# Mutational analysis of a minibinder against ribosomal protein L35Ae

The target was the 50S ribosomal protein L35Ae from Viridiplantae.

Target sequence: MTKKENSPRLYVRAVVLGHKRGKSNVHEHTSLLQIENVQSKEDSKWYMGKRLVYIYKAKTLKNGSLYRSMWGRVTRPHGNTGVVRAKFKKNLPCTATGRRVRVFLYPSNI

Starting binder sequence: ESKEEILKKMEELKEEFIKLDKELEKKEKESGDDDLDYEKNPELWDKLIDVVIQFMKLEEELEELERQQ

Folding the sequences together gives this model.
């Protein structure tokens, strides 16, 4: 649990909990994330606007890489327990539920 | 590779990420587009993800070193 300065940090991990349909006329999906070690709405607010990425490994190469990525941003808190809402350019597949994404710590507000 | 070399590379990648992210934010602000427009700046986005994957792999290597003795 203890954070150490001798290991540089670029991101924190979060788990995809699922998705939520938008209430607007636009068919967009809001993904729900549980950010690791964030258990309150107050702590989750620090992550608003941060970039995030879902990285997965495919069986075939594309542009010389087996890795695929789907980028998004944290948009707002969800509830009071530290869950956040995120928007991705493309909706995450349902198989992403339970998998990890990476929430970047930069740019920092300070 | 040693732990110190891994940590140094991770710090360099972090600095590169910050640089690339600032360039992306600037371009997205100038265009007024969503910050998720991959088609406008494909080289920057490709560099960004490459930096992240390298950092991820070094993170895994570091964890293995610490587990291994």
């Amino acid at each position: 649990m203890t954070k150490k300065e001798n290991s540089p940090r670029l991101y924190v991990r979060a788990v995809v909990l699922g998705h939520k349909r938008g209430k607007s006329n636009v068919h967009e999906h809001t993904s729900l994330l549980q950010i690791e070690n964030v258990q309150s709405k107050e702590d989750s607010k620090w992550y608003m606007g941060k970039r995030l990425v879902y990285i997965y490994k495919a069986k075939t190469l594309k542009n010389g890489s087996l890795y695929r990525s789907m980028w998004g941003r944290v948009t707002r808190p969800h509830g009071n327990t530290g869950v956040v809402r995120a928007k991705f350019k493309k909706n995450l597949p349902c198989t992403a539920t339970g998998r990890r994404v990476r929430v970047f710590l930069y740019p920092s507000n300070i | 590779e040693s732990k110190e070399e891994i940590l140094k590379k991770m710090e360099e990648l972090k600095e590169e990420f910050i640089k690339l992210d600032k360039e992306l934010e600037k371009k997205e602000k100038e265009s007024g587009d969503d910050d998720l427009d991959y088609e406008k700046n494909p080289e920057l986005w490709d560099k960004l993800i490459d930096v992240v994957i390298q950092f991820m792999k070094l993170e895994e290597e570091l964890e293995e070193l610490e587990r291994q003795q």

All structures and binding outcomes described here were computed, not measured.

## The first helix and the target's sheet

Trial 1 introduced E11Y and E28Y into the binder's first helix, where E11 had touched target P8 and E28 had formed a salt bridge with target R51. With these mutations, binding was predicted to be better, and the variant became the baseline. Binder Y11 stayed against target P8, Y28 made no lasting contact, and binder D37 gained a salt bridge to target K89. An aromatic ring may suit proline better than glutamate does, although neither mutation was tested alone.

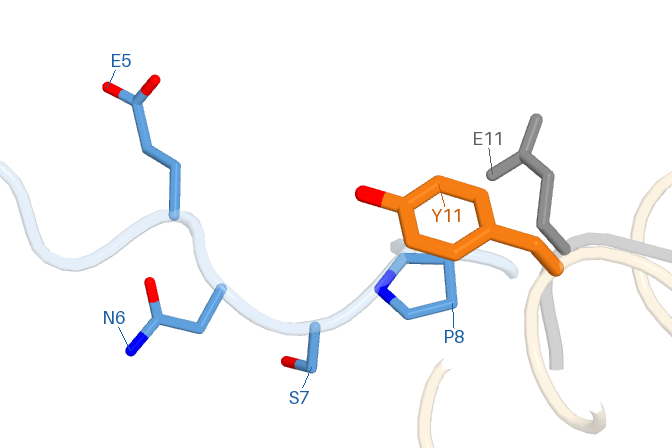
E11Y beside target S7 and P8, with the old side chain in gray, the new one in orange and target residues in blue. The close-ups each come from a single predicted structure, whose polar contacts are dashed; the text goes by what most predictions agree on, which may be fewer bonds.

Trial 2 combined L7I with I49F in the second helix. Binder L7 had touched target N6 and S7, while I49 had rested on target strand residues I55, S69 and W71. Against the baseline, the pair likely tied on predicted binding, and it was not kept. Binder I7 retained only target S7, whereas F49 also reached target Y67 and R68. Contacts lost by binder M56 and K57 may have offset that gain.

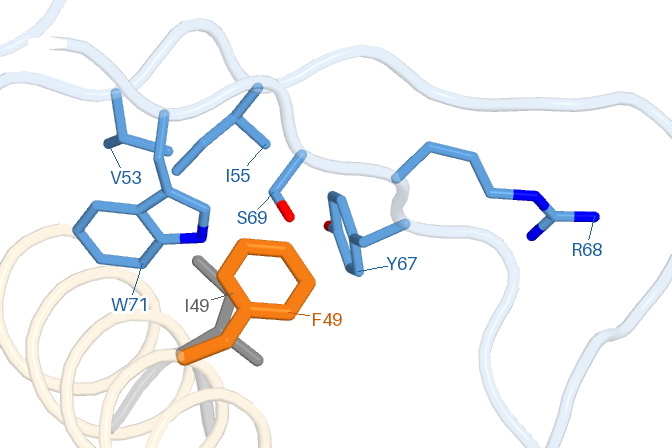
I49F among target I55, Y67, R68, S69 and W71.

Trial 3 made E25D and the loop mutation D35P. Both original residues had formed salt bridges with target R73, and E25 also with target R51. The change was predicted to be a wash, so the baseline stood. Binder D25 kept both bridges while P35 disengaged, suggesting that the bridge from position 35 was dispensable here.

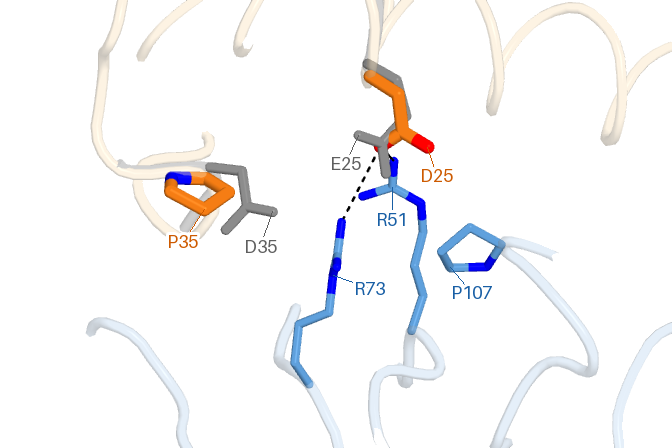
E25D and D35P near target R51 and R73.

Trial 4 combined L7F, Y11R, D37E and V52I. Binder L7 and Y11 had lined target residues N6 to P8, D37 had paired with target K89, and V52 had touched target F104. The variant was expected to come out behind the baseline. Those contacts persisted and I52 also reached target W71, but binder I49 lost target I55 and S69. Crowding by the larger I52 or removal of the ring at binder position 11 could have been responsible.

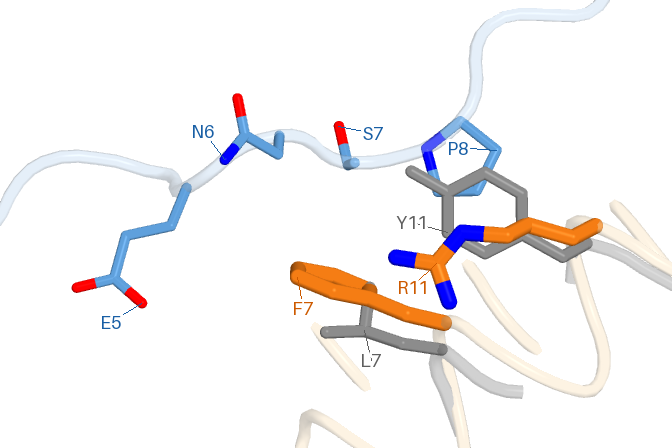
L7F and Y11R along target N6, S7 and P8.

Trial 5 paired D35Y with V52N, replacing the binder residues that met target R73 and F104, respectively. With both in place, predicted binding was far poorer. The complex could not be modelled reliably, so the new contacts were unknown. A polar amide in a hydrophobic site was a plausible cause.

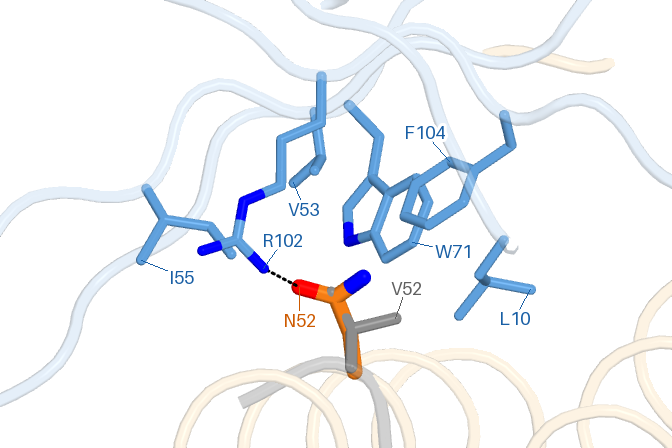
V52N with target V53, I55, W71 and F104.

Trial 6 made V52M and M56I. Binder V52 had touched target F104, and M56 had spanned target I55, Y67 and R102. The pair was predicted to lose heavily to the baseline. Binder M52 spread onto target V53, I55 and W71, while I56 touched only target Y11 and R102. Binder I49 again lost target I55 and S69, suggesting that bulk at position 52 disturbed neighboring packing.

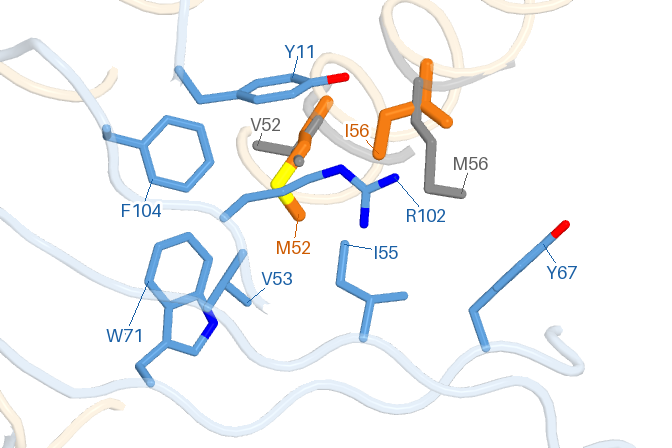
V52M and M56I facing target I55, Y67, R102 and F104.

## The target's arginines and N-terminal loop

Trial 7 introduced E25R and E59F. Binder E25 had paired with target R51 and R73, while E59 had made a hydrogen bond to target Y11 and a salt bridge to target R13. The pair was a predicted improvement and became the baseline. Binder R25 lay against target P107, F59 only grazed its former partners, and binder W45 gained contact with target R51. The new packing may have helped, but the contacts explained the result poorly, since salt bridges were lost and R25 sat near the like charge of target R51.

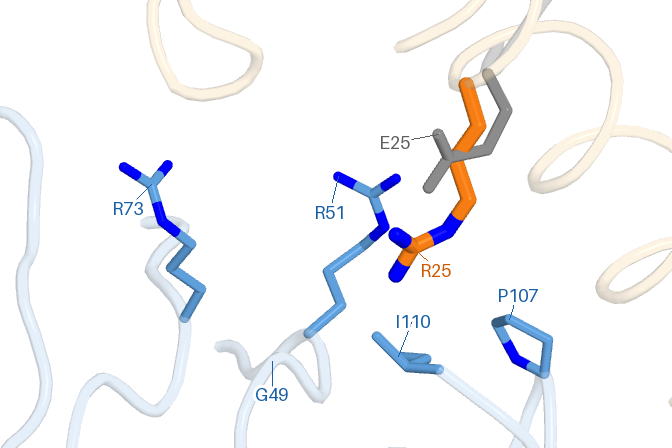
E25R near target R51, R73 and P107.

Trial 8 enlarged two binder residues with L48F and F55W. L48 had touched target W71, and F55 had covered target P8, L10 and Y11. The variant was expected to finish behind the baseline. Binder F48 added target R51, and W55 hydrogen-bonded to the backbone of target P8. However, binder K14 lost its hydrogen bond to the backbone of target R9, so the added bulk may have shifted the target's loop unfavorably.

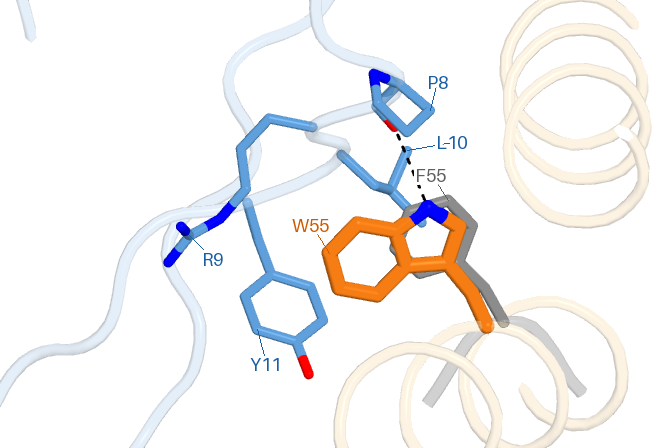
F55W beside target P8, R9, L10 and Y11.

Trial 9 made R25D and W45Y. Binder R25 had touched target P107, and W45 had contacted target R51 and W71. After these mutations, binding was predicted to be poorer. Binder D25 lost target P107 and scarcely reached target R51, while Y45 kept only target W71. Reach may have mattered more than complementary charge at position 25.

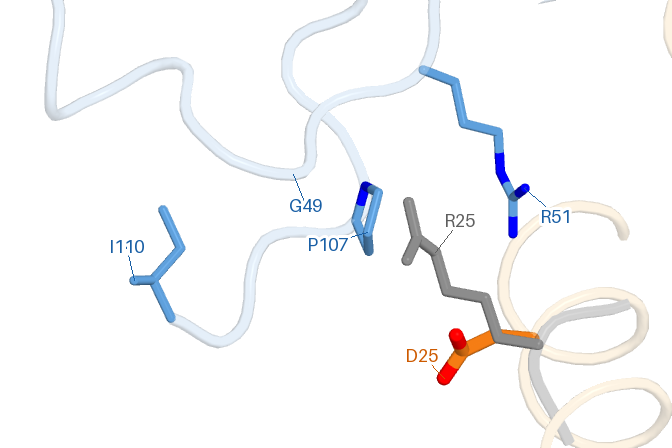
R25D near target R51 and P107.

Trial 10 combined L7D, I18L, D35W and V52Y, at positions that had contacted target S7, Y106, R73 and F104, respectively. Against the baseline, the set lost by a wide margin in predicted binding. No dependable binding mode emerged. Tyrosine was probably too large for position 52, although the other mutations could have contributed.

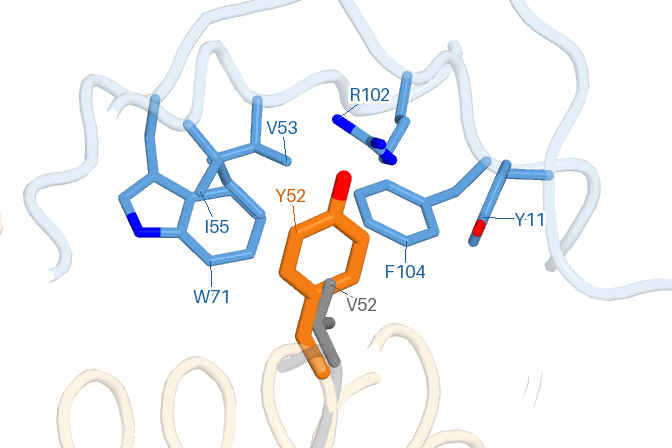
V52Y, with the variant laid onto the earlier design's pose, among target V53, I55, W71 and F104.

Trial 11 introduced M10W and I18W, where the binder had touched target P8 and Y106, respectively. The pair was predicted to be a major setback. Both tryptophans kept those partners, and W10 hydrogen-bonded to the backbone of target P8. As in trial 8, binder L7 lost target S7 and binder K14 lost target R9, again suggesting a displaced loop.

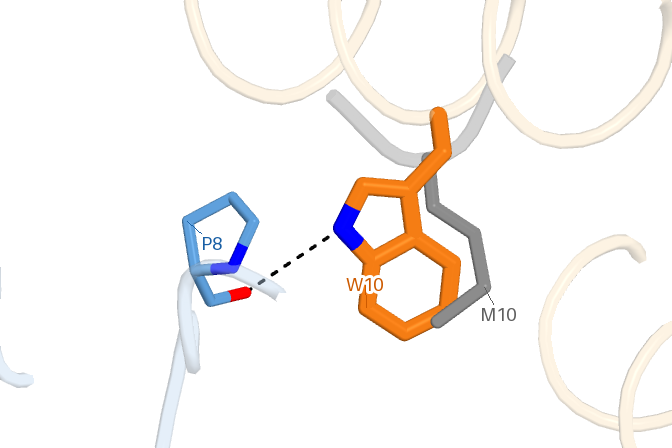
M10W against target P8.

Trial 12 made F55A and E63I. Binder F55 had covered target P8, L10 and Y11, and E63 had paired with target R13. The variant was expected to fall far behind the baseline. Binder A55 and I63 only brushed target L10 and R13, respectively. The loss of aromatic packing, the salt bridge or both probably accounted for the decline.

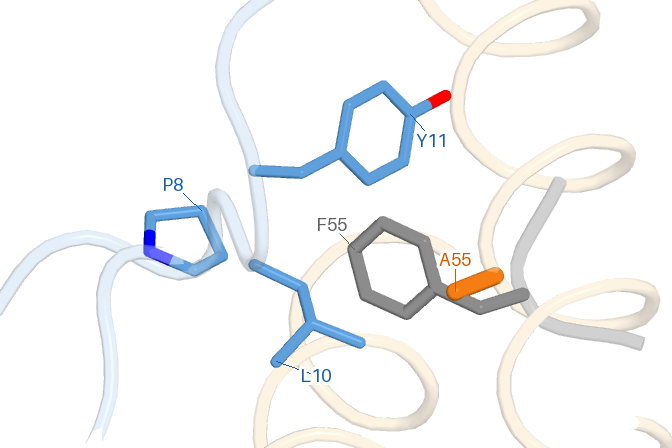
F55A facing target P8, L10 and Y11.

## The binder's connecting loop and the interface rim

Trial 13 paired L36N with I49K. Binder L36 had nestled against target G72, R73, K87 and F88, and I49 against target I55, S69 and W71. With these mutations, modelled binding was poorer. Binder N36 kept only target G72, while K49 kept target S69 and hydrogen-bonded to the backbone of target Y67. New polar contacts apparently could not replace the lost hydrophobic packing.

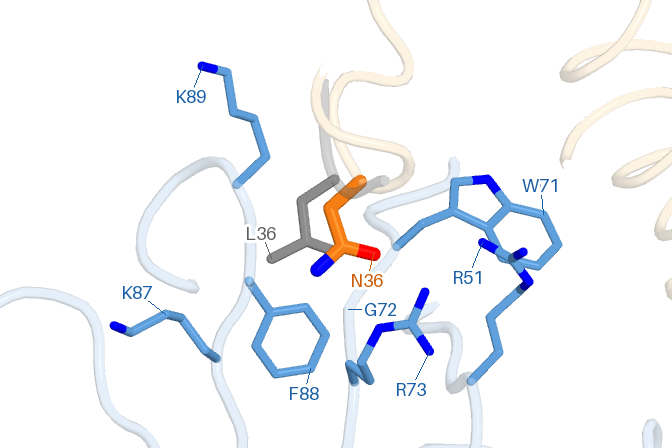
L36N near target G72, R73, K87 and F88.

Trial 14 introduced K14Y and L62F. Binder K14 had hydrogen-bonded to target Y106 and the target R9 backbone, while L62 had grazed target S7. The pair was predicted to lose to the baseline. Binder Y14 lay along target P8, R9 and L10 without either hydrogen bond, and F62 settled against target S7. Those bonds may have been worth more than the added packing.

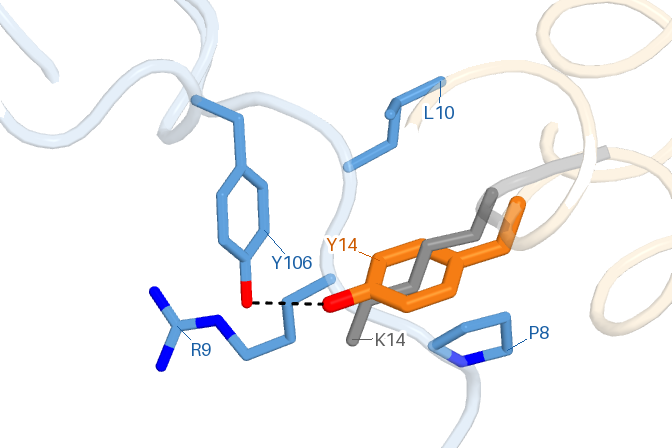
K14Y among target P8, R9, L10 and Y106.

Trial 15 combined D34P, L36G, P42G and W45Y. Binder D34 had paired with target R73, L36 had occupied the patch around target G72, P42 had made no stable contact, and W45 had touched target R51 and W71. The set was a predicted setback. Binder Y45 hydrogen-bonded to target R51, but P34 and G36 largely disengaged, and binder D37 lost its bridge to target K89. A more flexible, less anchored binder loop was a plausible explanation.

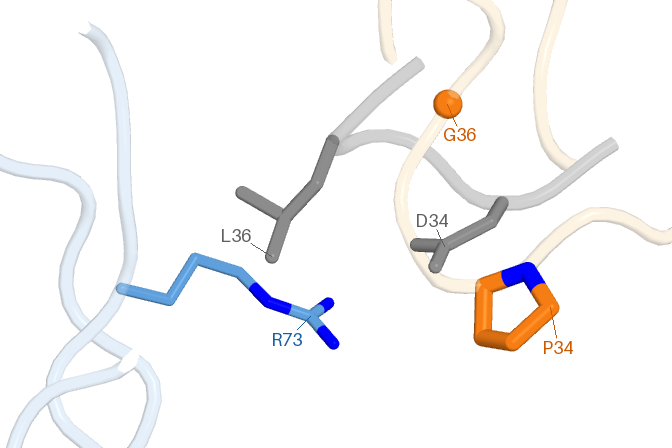
L36G and D34P near target R73, with the old binder laid onto the new pose.

Trial 16 made M10R and E63D, where the binder had touched target P8 and formed a salt bridge with target R13. The variant was expected to trail the baseline. Binder R10 hydrogen-bonded to target S7 and the target P8 backbone, but binder K14 lost target R9 and binder F55 lost target P8. Binder D63 was apparently too short to reach target R13, so either mutation could have been costly.

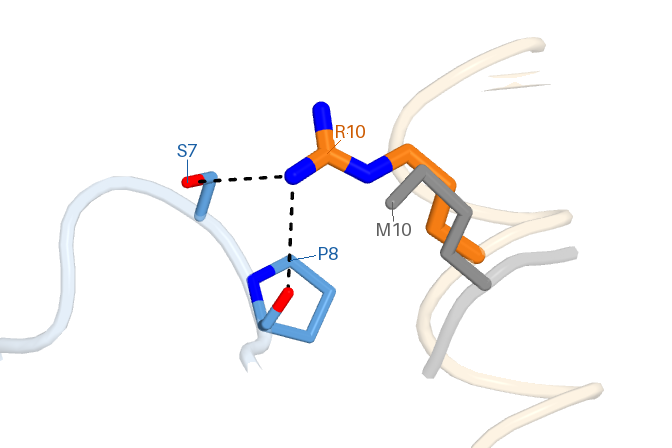
M10R beside target S7 and P8.

Trial 17 combined K14Q, S31A, W45Y and the reversion F59E. Binder K14 had bonded to target R9 and Y106, S31 had lacked a stable partner, W45 had touched target R51 and W71, and F59 had grazed target Y11 and R13. With these mutations, binding was predicted to be better, and all were kept. Binder Q14 preserved both hydrogen bonds, Y45 added one to target R51, and A31 remained unengaged. Binder E59 restored its hydrogen bond to target Y11 and its salt bridge to target R13. These polar contacts may have helped together, but none was isolated, and W45Y had also appeared in two predicted setbacks.

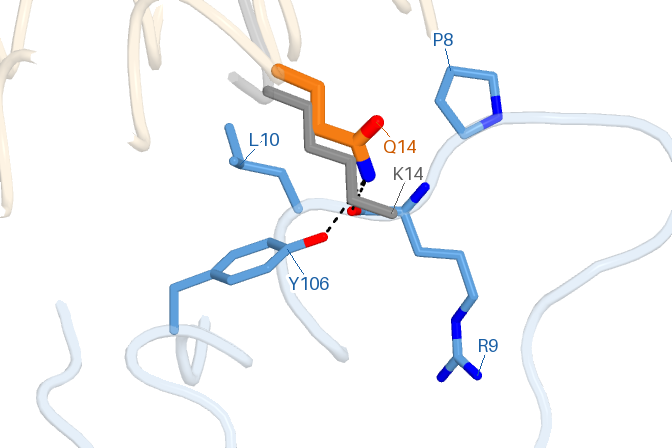
K14Q near target R9 and Y106.

## The complete interface

The best design came from trial 17 and differed from the start by E11Y, K14Q, E25R, E28Y, S31A and W45Y. It was predicted to bind far better than the starting design, and its interface was modelled with confidence.

Final binder sequence: ESKEEILKKMYELQEEFIKLDKELRKKYKEAGDDDLDYEKNPELYDKLIDVVIQFMKLEEELEELERQQ

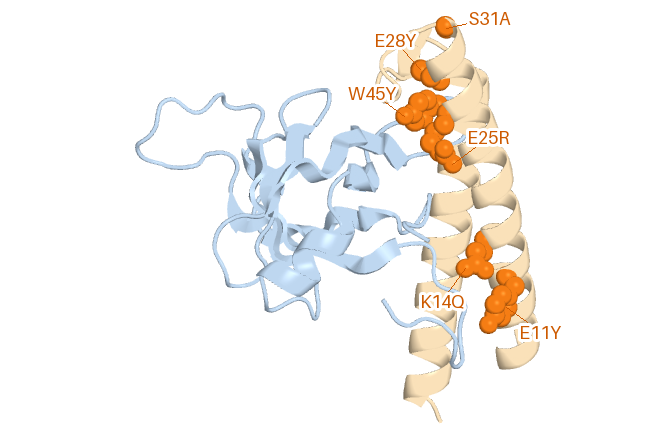
The final complex, with the target in pale blue, the binder in pale orange and side chains that differ from the start as orange spheres.

The predictions favored a closely fitted hydrophobic center: binder F17 and F55 around target L10, a small nonpolar V52 on target F104, L48 and I49 on target W71, and M56 across target I55, Y67 and R102. At the edges, they favored binder M10 and Y11 against target P8, a hydrophobic L36 anchoring the connecting loop, and a long R25 reaching target P107.

The favored polar contacts ran from binder Q14 to target Y106 and the target R9 backbone, from binder D21 and Y45 to target R51, and from binder E59 and E63 to target R13. Acidic residues in the binder's loop met target R73 and K89.

Because mutations always came in groups, preferences at single positions remained inferences. Within that limit, the predictions favored avoiding larger or polar residues at binder position 52, tryptophan at 10 or 55, arginine at 10, tyrosine at 14, polar residues at 36 and 49, and shortened side chains at 36, 55 and 63.